# Minibinder variants against a GNAT family acetyltransferase

The target was an acetyltransferase (GNAT) family protein from Betaproteobacteria.

Target sequence: MSLVLTKASLERAPWLLSKTLNIVSQDAEFLRSSYPLFDQWFVSKVLPGIHTGVRTLLIEERDSMVVGLLILKHTETEKKLCTLRVRPSFESKGLGVRLFQTAFQLLGTERPLLSVSEITAPRFERLFTYFGFAQEGVYQGRYIPMVDELAYNGLLDPAPLPR

Starting binder: GYLADDGDDYDPNLTDDEIADRLVDFMLAIEDLIARRSDSPESRALIRELMDNVAELLAVLVEQSGDPGFEDRVRKKYRERFAKYMR

Here is the predicted structure of the unmutated complex.
């Protein structure tokens, strides 16, 4: 079952937000294990962006468990795949490919902006080649110190300055 | 499992005060979204449920911040802005 949260779905069916927030709160380990600032980002950027219409969140649920997550950014100037997660027990069942294809439809492009760490990139080499994605940028230490972030189908905005 | 890039949205320098402002802005947006609907037991229950879920997210942020005053600042900002919203 797919739960799709957009500005329009919030206005039409606000109970979807309640269900989404409950799922996010309960499934902390799956959502947070690879991104320690997920909650800060989710509250400060994703939720407001859904309300203003520049973000979409999609959750795939099986047996009351989150098995897939997709977070998109779509402003007038940017079509970006920000987050794509598949629960490890559901890997190799085609969900990842379906989530990418869903992102293409929702964003209106088959080459959305995205990035992956150099640690993660080998896992996606075949899939990115299959979709025809092109690596266009390398950013040292952007999210993980001492680890390169590889950008595809575009360039990332400059990182905020340290304080 | 992996994370795609957040770009201009990922800001490790975002202050706790800025996070609190954005959370409060979202809480008020929820109130406005529901206030445009008929006042009904269902709408009131939905508001309560949404605010309970926001409180759970706030608890996570309080734990991650390490700032014992963060929750009080969020609640104060919400009450002050809600009072202005109700005028």
């Amino acid at each position: 079952m797919s739960l799709v949260l957009t500005k329009a779905s919030l206005e039409r069916a606000p109970w979807l937000l309640s269900k989404t927030l409950n799922i996010v709160s309960q499934d902390a380990e799956f959502l947070r294990s690879s991104y320690p600032l997920f909650d800060q980002w989710f509250v400060s950027k994703v939720l407001p962006g859904i309300h203003t219409g520049v973000r979409t969140l999609l959750i795939e649920e099986r047996d009351s468990m989150v098995v897939g997550l997709l977070i998109l950014k779509h402003t007038e100037t940017e079509k970006k795949l920000c987050t794509l997660r598949v629960r490890p027990s559901f890997e190799s069942k085609g969900l990842g490919v379906r989530l990418f294809q869903t992102a293409f439809q929702l964003l209106g492009t088959e080459r959305p902006l995205l990035s992956v760490s150099e640690i993660t990139a080998p896992r996606f080499e075949r899939l990115f080649t299959y979709f025809g994605f092109a690596q266009e940028g390398v950013y040292q230490g952007r999210y993980i110190p001492m680890v390169d972030e590889l950008a595809y189908n575009g360039l990332l905005d400059p990182a905020p300055l340290p304080r | 499992g992996y994370l795609a890039d957040d770009g201009d949205d990922y800001d490790p320098n975002l202050t706790d005060d800025e996070i609190a402002d954005r959370l409060v802005d979202f809480m008020l947006a929820i109130e406005d979204l529901i206030a445009r609907r008929s006042d009904s037991p269902e709408s009131r229950a939905l508001i309560r449920e949404l605010m309970d879920n926001v409180a759970e997210l706030l608890a996570v942020l309080v734990e991650q911040s390490g700032d014992p005053g963060f929750e009080d600042r969020v609640r104060k900002k919400y009450r002050e802005r809600f009072a202005k919203y109700m005028r």

All structures and binding effects here were computed, and only experiments could confirm them.

## The N-terminal loop and helix 2

The first candidate had phenylalanine in place of Asp5, which lay near the target's like-charged Glu149, and tyrosine in place of Leu50, which packed against target Leu17 and Ser18. It ranked worse than the starting design and was dropped. No reliable pose emerged to explain why.

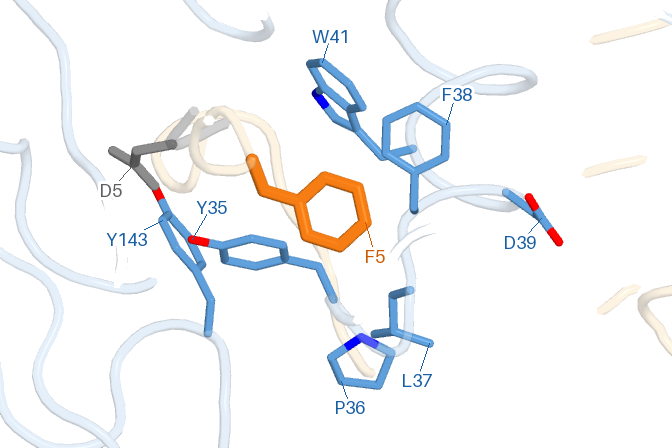
Phenylalanine in place of Asp5 near target Tyr35, Trp41 and Tyr143, with the old side chain gray, the new one orange and target residues blue. Each close-up shows one of several predicted models, with close polar atoms joined by dashes; the text goes by what most predictions agree on, which may be fewer bonds.

Next came leucine in place of Tyr2, which grazed target Leu84 and Phe124, and isoleucine in place of Leu61, which rested on target Asp39, Gln40 and Val43. Predicted binding was stronger, making this the running best. Ile61 kept the same partners, while Leu2 packed against target Phe124. Leucine may have fitted that nonpolar site better, though neither replacement was tested alone.

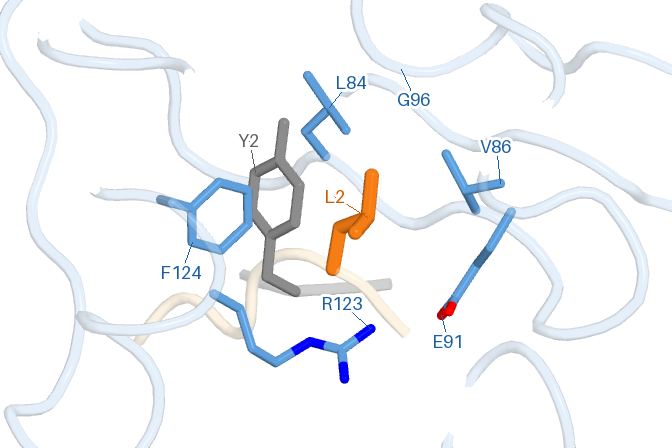
Leucine in place of Tyr2 near target Leu84 and Phe124, with the old binder overlaid on the new pose.

Asparagine in place of Leu3 was paired with tyrosine in place of Asp5. The leucine had touched target Leu84, Val116 and Phe124, and the aspartate target Cys82. The ranking hardly moved, and the running best stood. Asn3 hydrogen-bonded to target Arg85, and Tyr5 met target Tyr35, Phe38, Trp41 and Tyr143, perhaps offsetting the lost leucine packing.

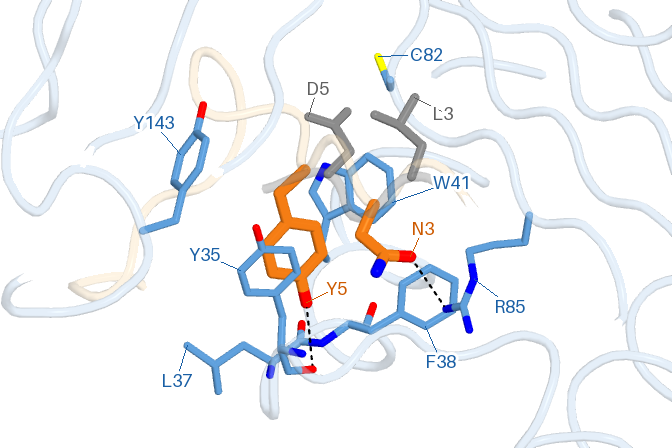
Asparagine in place of Leu3 and tyrosine in place of Asp5, with target Tyr35, Trp41, Arg85 and Tyr143.

Another candidate carried asparagine in place of Gly1 and phenylalanine in place of Tyr10, residues that only brushed the target near Arg85 and Tyr143, respectively. Predicted binding was essentially unchanged, and neither was kept. Asn1 found no steady partner and Phe10 packed against target Trp41, suggesting that the tyrosine hydroxyl mattered little here.

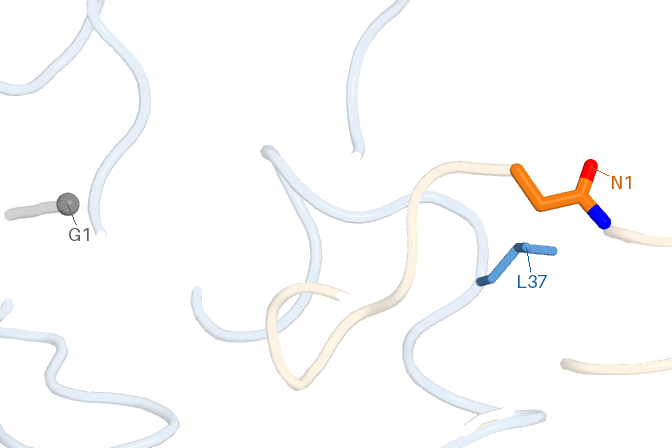
Asparagine in place of Gly1, with target Leu37 and the old binder overlaid on the new pose.

## Helix 1 and the N-terminal loop

Lysine in place of Arg37 altered a residue that hydrogen-bonded to the backbone of target Glu11 and Arg12 and leaned on target Pro14. The candidate ranked about level, so arginine stayed. Lysine reproduced these contacts, as might be expected of another long, positive hydrogen-bond donor.

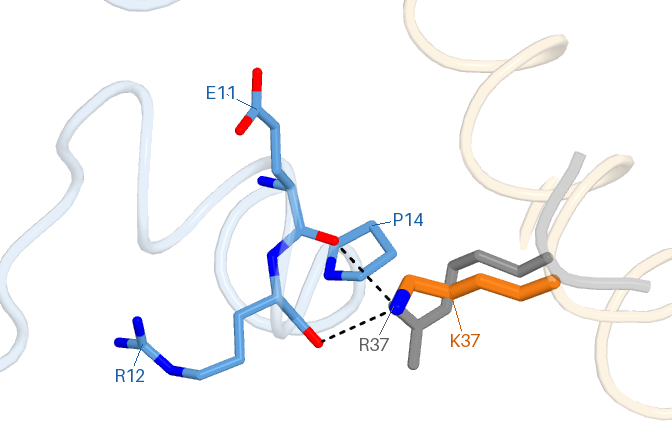
Lysine in place of Arg37, with target Glu11, Arg12 and Pro14.

Valine in place of Leu2, which touched target Phe124, came with phenylalanine in place of Leu33, which touched target Leu10 and Glu11. The pair was predicted to destabilize the complex greatly and was discarded. Valine might have been too short or phenylalanine too bulky, but no dependable pose was available to tell.

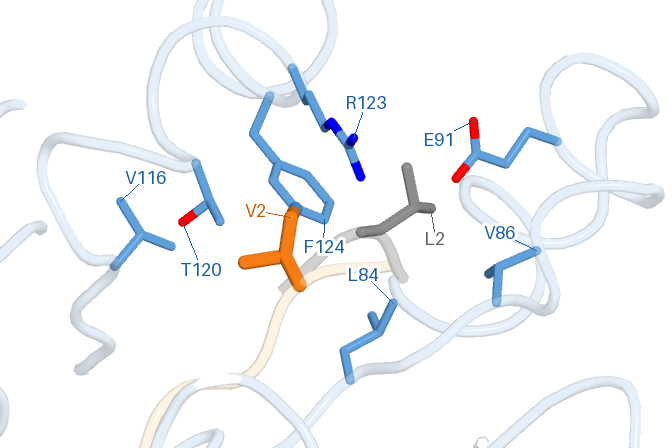
Valine in place of Leu2 near target Leu84, Val116 and Phe124.

Asparagine in place of Ala4, which scarcely reached target Ser115, left predicted binding about the same and was not adopted. Asn4 only skimmed target Cys82, Thr83 and Tyr143, apparently finding no firm partner for its amide.

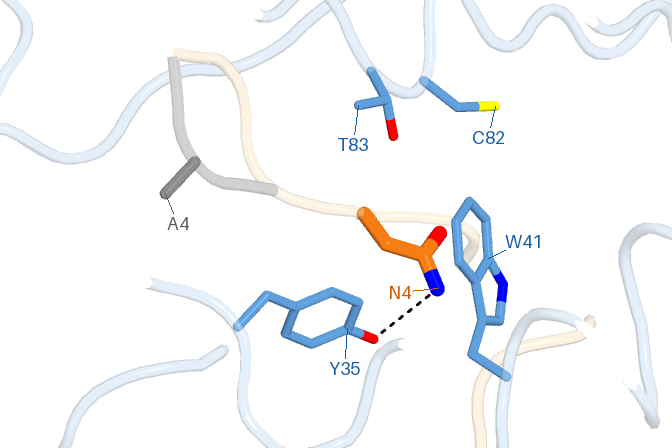
Asparagine in place of Ala4 near target Cys82 and Thr83, with the old binder overlaid on the new pose.

## Helix 2 and loop position 6

One candidate combined tyrosine in place of Asp6, loosely adjacent to target Tyr35, Lys80 and Tyr143, with tryptophan in place of Leu46, which lay against target Pro14 and Trp15. It ranked worse and was set aside. Tyr6 packed against target Tyr35, but Trp46 retained only Trp15, and the binder's Glu49 lost its hydrogen bond to target Ser18. The larger ring may have unsettled helix 2, although Tyr6 could also have contributed.

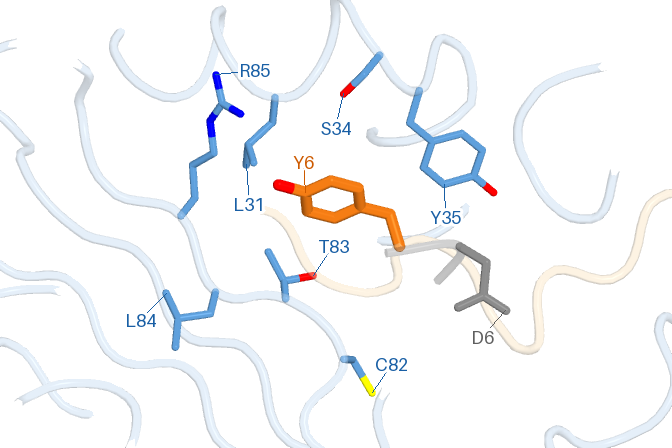
Tyrosine in place of Asp6 near target Ser34, Tyr35 and Cys82.

Glutamine in place of Asn53 lengthened a side chain that hydrogen-bonded to target Ser18 and touched target Leu21 and Asn22. Predicted binding was comparable, and asparagine remained. Gln53 preserved the bonding to Ser18 and the packing on Leu21, so either amide seemed adequate.

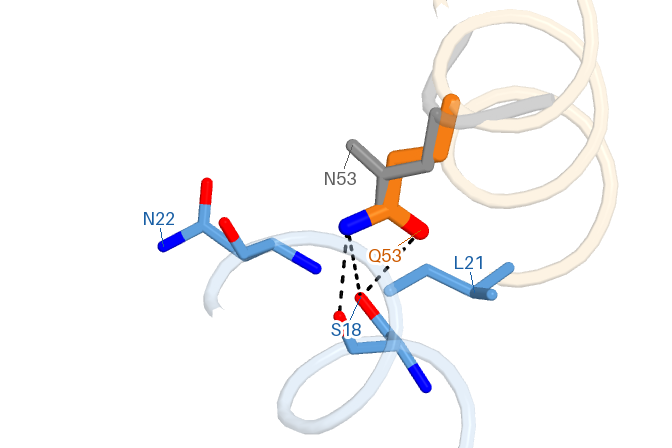
Glutamine in place of Asn53, with target Ser18, Leu21 and Asn22.

## The loop and the face of helix 1

Glycine in place of Ala4, which had little contact beyond a brush with target Ser115, accompanied glutamine in place of Ile30, which packed against target Leu17. Together they were predicted to stabilize the complex greatly, and this became the running best. Gln30 still touched Leu17 and added hydrogen bonds to target His51 and the backbone of target Leu10. Gly4 made little contact, but the binder's Leu2 gained packing on target Leu81 and a backbone hydrogen bond to target Leu84. A more flexible loop and better polar pairing could each have helped.

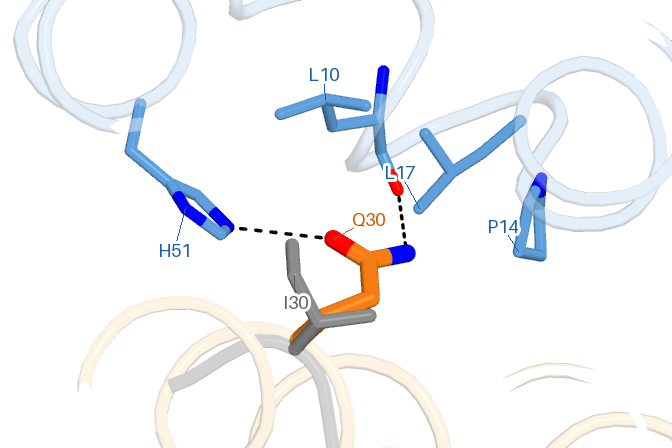
Glutamine in place of Ile30, with target Leu10, Pro14, Leu17 and His51.

Isoleucine in place of Gly7, whose backbone bonded to target Tyr35, was tried with alanine in place of Tyr10, now resting on target Leu37, Gln40 and Trp41. Predicted binding was far weaker, and both were dropped. Ile7 reached the aromatic residues around target Tyr35 but lacked the backbone bond, and Ala10 lost Gln40. The binder's Leu2 also lost packing on target Leu84 and Phe128, suggesting a wider disturbance of the loop.

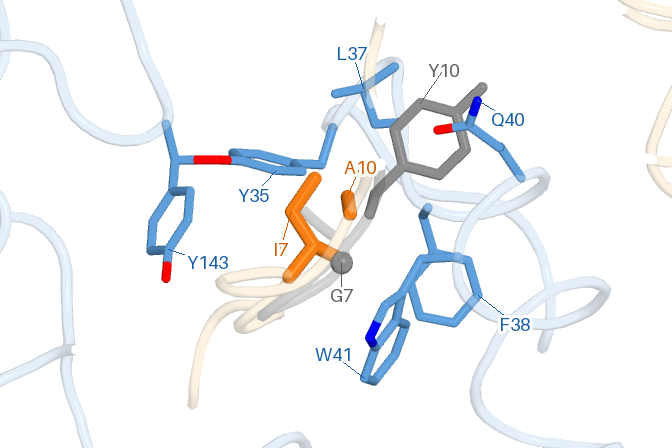
Isoleucine in place of Gly7 and alanine in place of Tyr10, with target Tyr35, Leu37, Gln40 and Trp41.

With arginine in place of Leu33, which packed against target Leu10 and Glu11, the candidate ranked better and became the running best. Arg33 kept both partners. The binder's Phe26 gained contact with target Leu10, while Gln30 lost its bond to that residue's backbone. A positive charge near target Glu11 may have helped, although no salt bridge appeared.

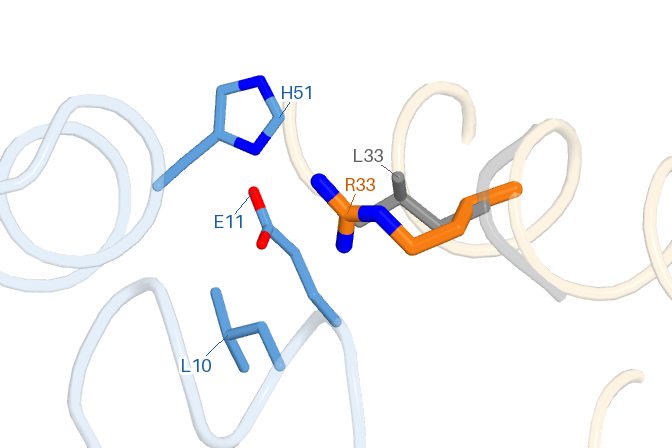
Arginine in place of Leu33, with target Leu10, Glu11 and His51.

## The loop after helix 2

Phenylalanine in place of Ser65, which had no steady target contact, was predicted to destabilize the complex severely and was not retained. Phe65 reached target Gln40, but the binder's Leu2 lost target Phe128, and Gly4 lost a backbone hydrogen bond to target Ser34. The ring may have shifted the binder at the expense of its N-terminal contacts.

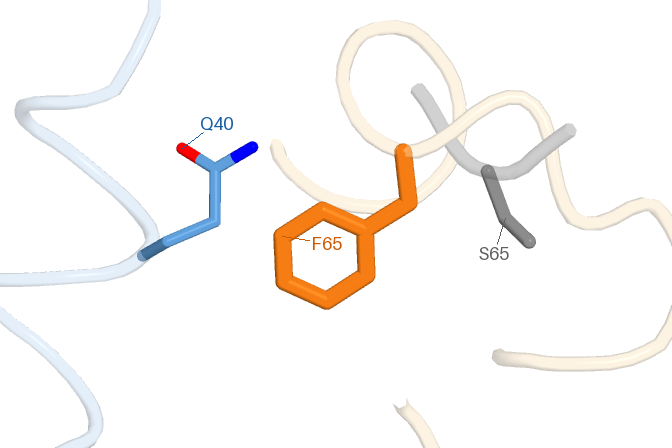
Phenylalanine in place of Ser65, with target Gln40.

The same replacement at position 65 was combined with phenylalanine in place of Tyr10, which touched target Leu37, Gln40 and Trp41. This candidate ranked far below the running best and was discarded. Phe10 kept those partners, and Phe65 met target Asp39 and Gln40. Given its effect alone, Phe65 was the likelier cause.

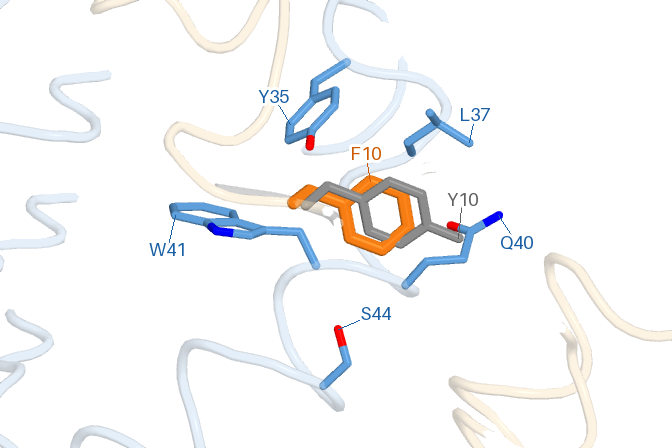
Phenylalanine in place of Tyr10 near target Leu37, Gln40 and Trp41.

Phenylalanine in place of Ser65 was also paired with tyrosine in place of Asp5, by now only glancing off target Ser34, Tyr35 and Ile144. Predicted binding was much weaker, and the running best held. Tyr5 packed broadly against target Tyr35 through Phe38, Trp41 and Tyr143, and bonded to the backbone of target Pro36. These contacts apparently could not compensate for Phe65, which again lay against target Asp39 and Gln40.

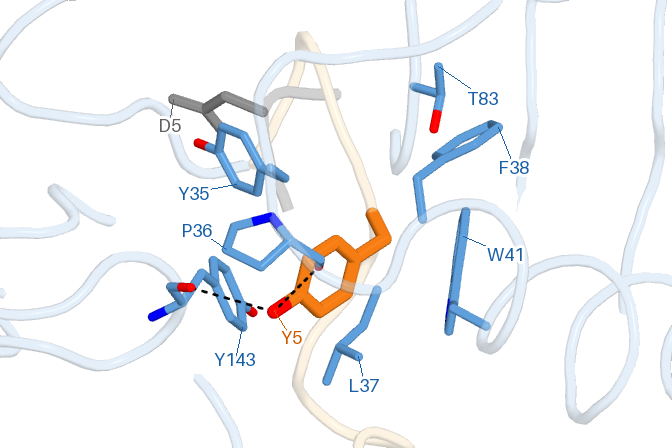
Tyrosine in place of Asp5 near target Tyr35, Pro36, Trp41 and Tyr143, with the old binder overlaid on the new pose.

## The N-terminus and position 37

Serine in place of Gly1, whose backbone bonded to target Glu149, came with proline in place of Asp6, which touched target Tyr143 near that same glutamate. The pair ranked worse and was not kept. Ser1 bonded to target Arg85 instead, and Pro6 packed against target Tyr35 and Tyr143. Binder contacts from Leu2 to target Phe128 and from Gly4 to target Ser34 disappeared, so loop rearrangement may have outweighed relief of the charge repulsion.

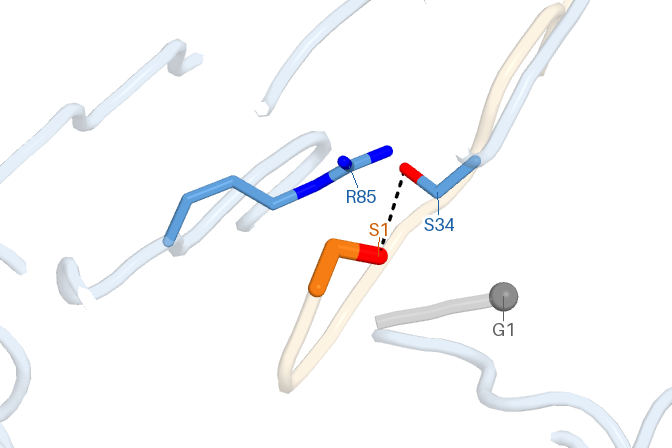
Serine in place of Gly1 near target Ser34 and Arg85, with the old binder overlaid on the new pose.

Alanine in place of Arg37 shortened a side chain that packed against target Glu11 and bonded to its backbone. Predicted binding weakened, so arginine was retained. Ala37 made no steady contact. Since lysine had been tolerated, the position seemed to need a long hydrogen-bond donor.

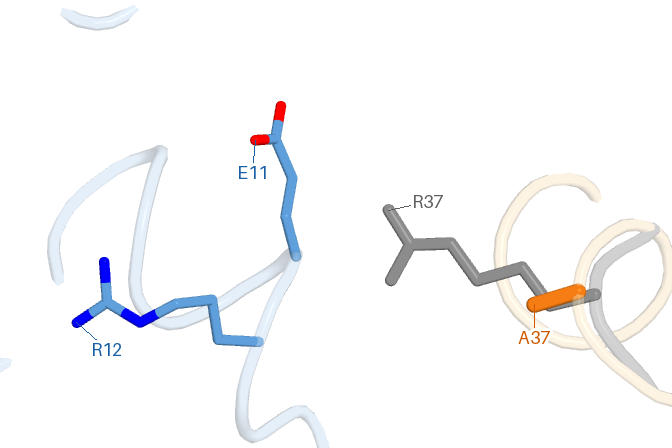
Alanine in place of Arg37, with target Glu11 and Arg12.

## The whole interface

The best design overall carried Leu2, Gly4, Gln30, Arg33 and Ile61. It ranked far better than the start, and its interface was predicted with confidence.

Final binder: GLLGDDGDDYDPNLTDDEIADRLVDFMLAQEDRIARRSDSPESRALIRELMDNVAELLAVIVEQSGDPGFEDRVRKKYRERFAKYMR

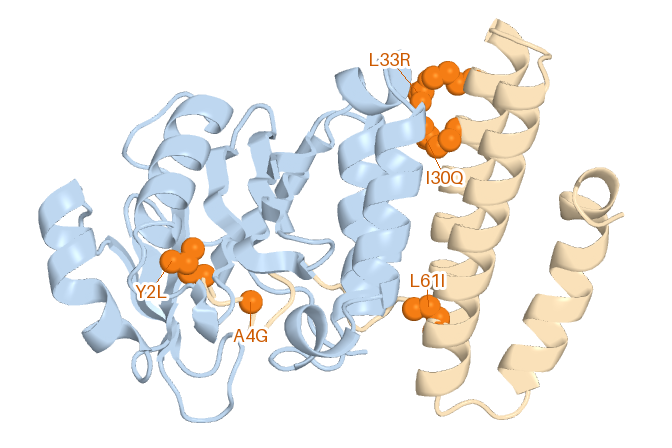
The final complex, with the target pale blue, the binder pale orange and side chains that differ from the start as orange spheres.

The predictions favored an N-terminal loop anchored by leucine at position 2, among target Leu81, Leu84, Phe100, Val116, Phe124 and Phe128. Binder glycines 1, 4 and 7 supplied backbone hydrogen bonds, and an aromatic ring at position 10 covered target Leu37 and Trp41. The binder's Asp8 and Asp9, never varied, formed salt bridges with target Arg55, Lys73 and Lys80.

On helix 1, the favored pattern was nonpolar packing from Phe26, glutamine at position 30 toward target His51, arginine at 33, and arginine or lysine at 37 beside target Glu11. Helix 2 was best served by aliphatic residues at 46, 50, 57 and 61, with an amide at 53 facing target Ser18.

The clearest replacements to avoid were phenylalanine at 65 and alanine at 37. Larger aromatics at 33, 46 and 50, valine at 2, isoleucine at 7, alanine at 10, serine at 1 and proline at 6 were also suspect, though each was tested only in combination. Added bulk often made new contacts without improving predicted binding, so the predictions favored preserving the loop's fit.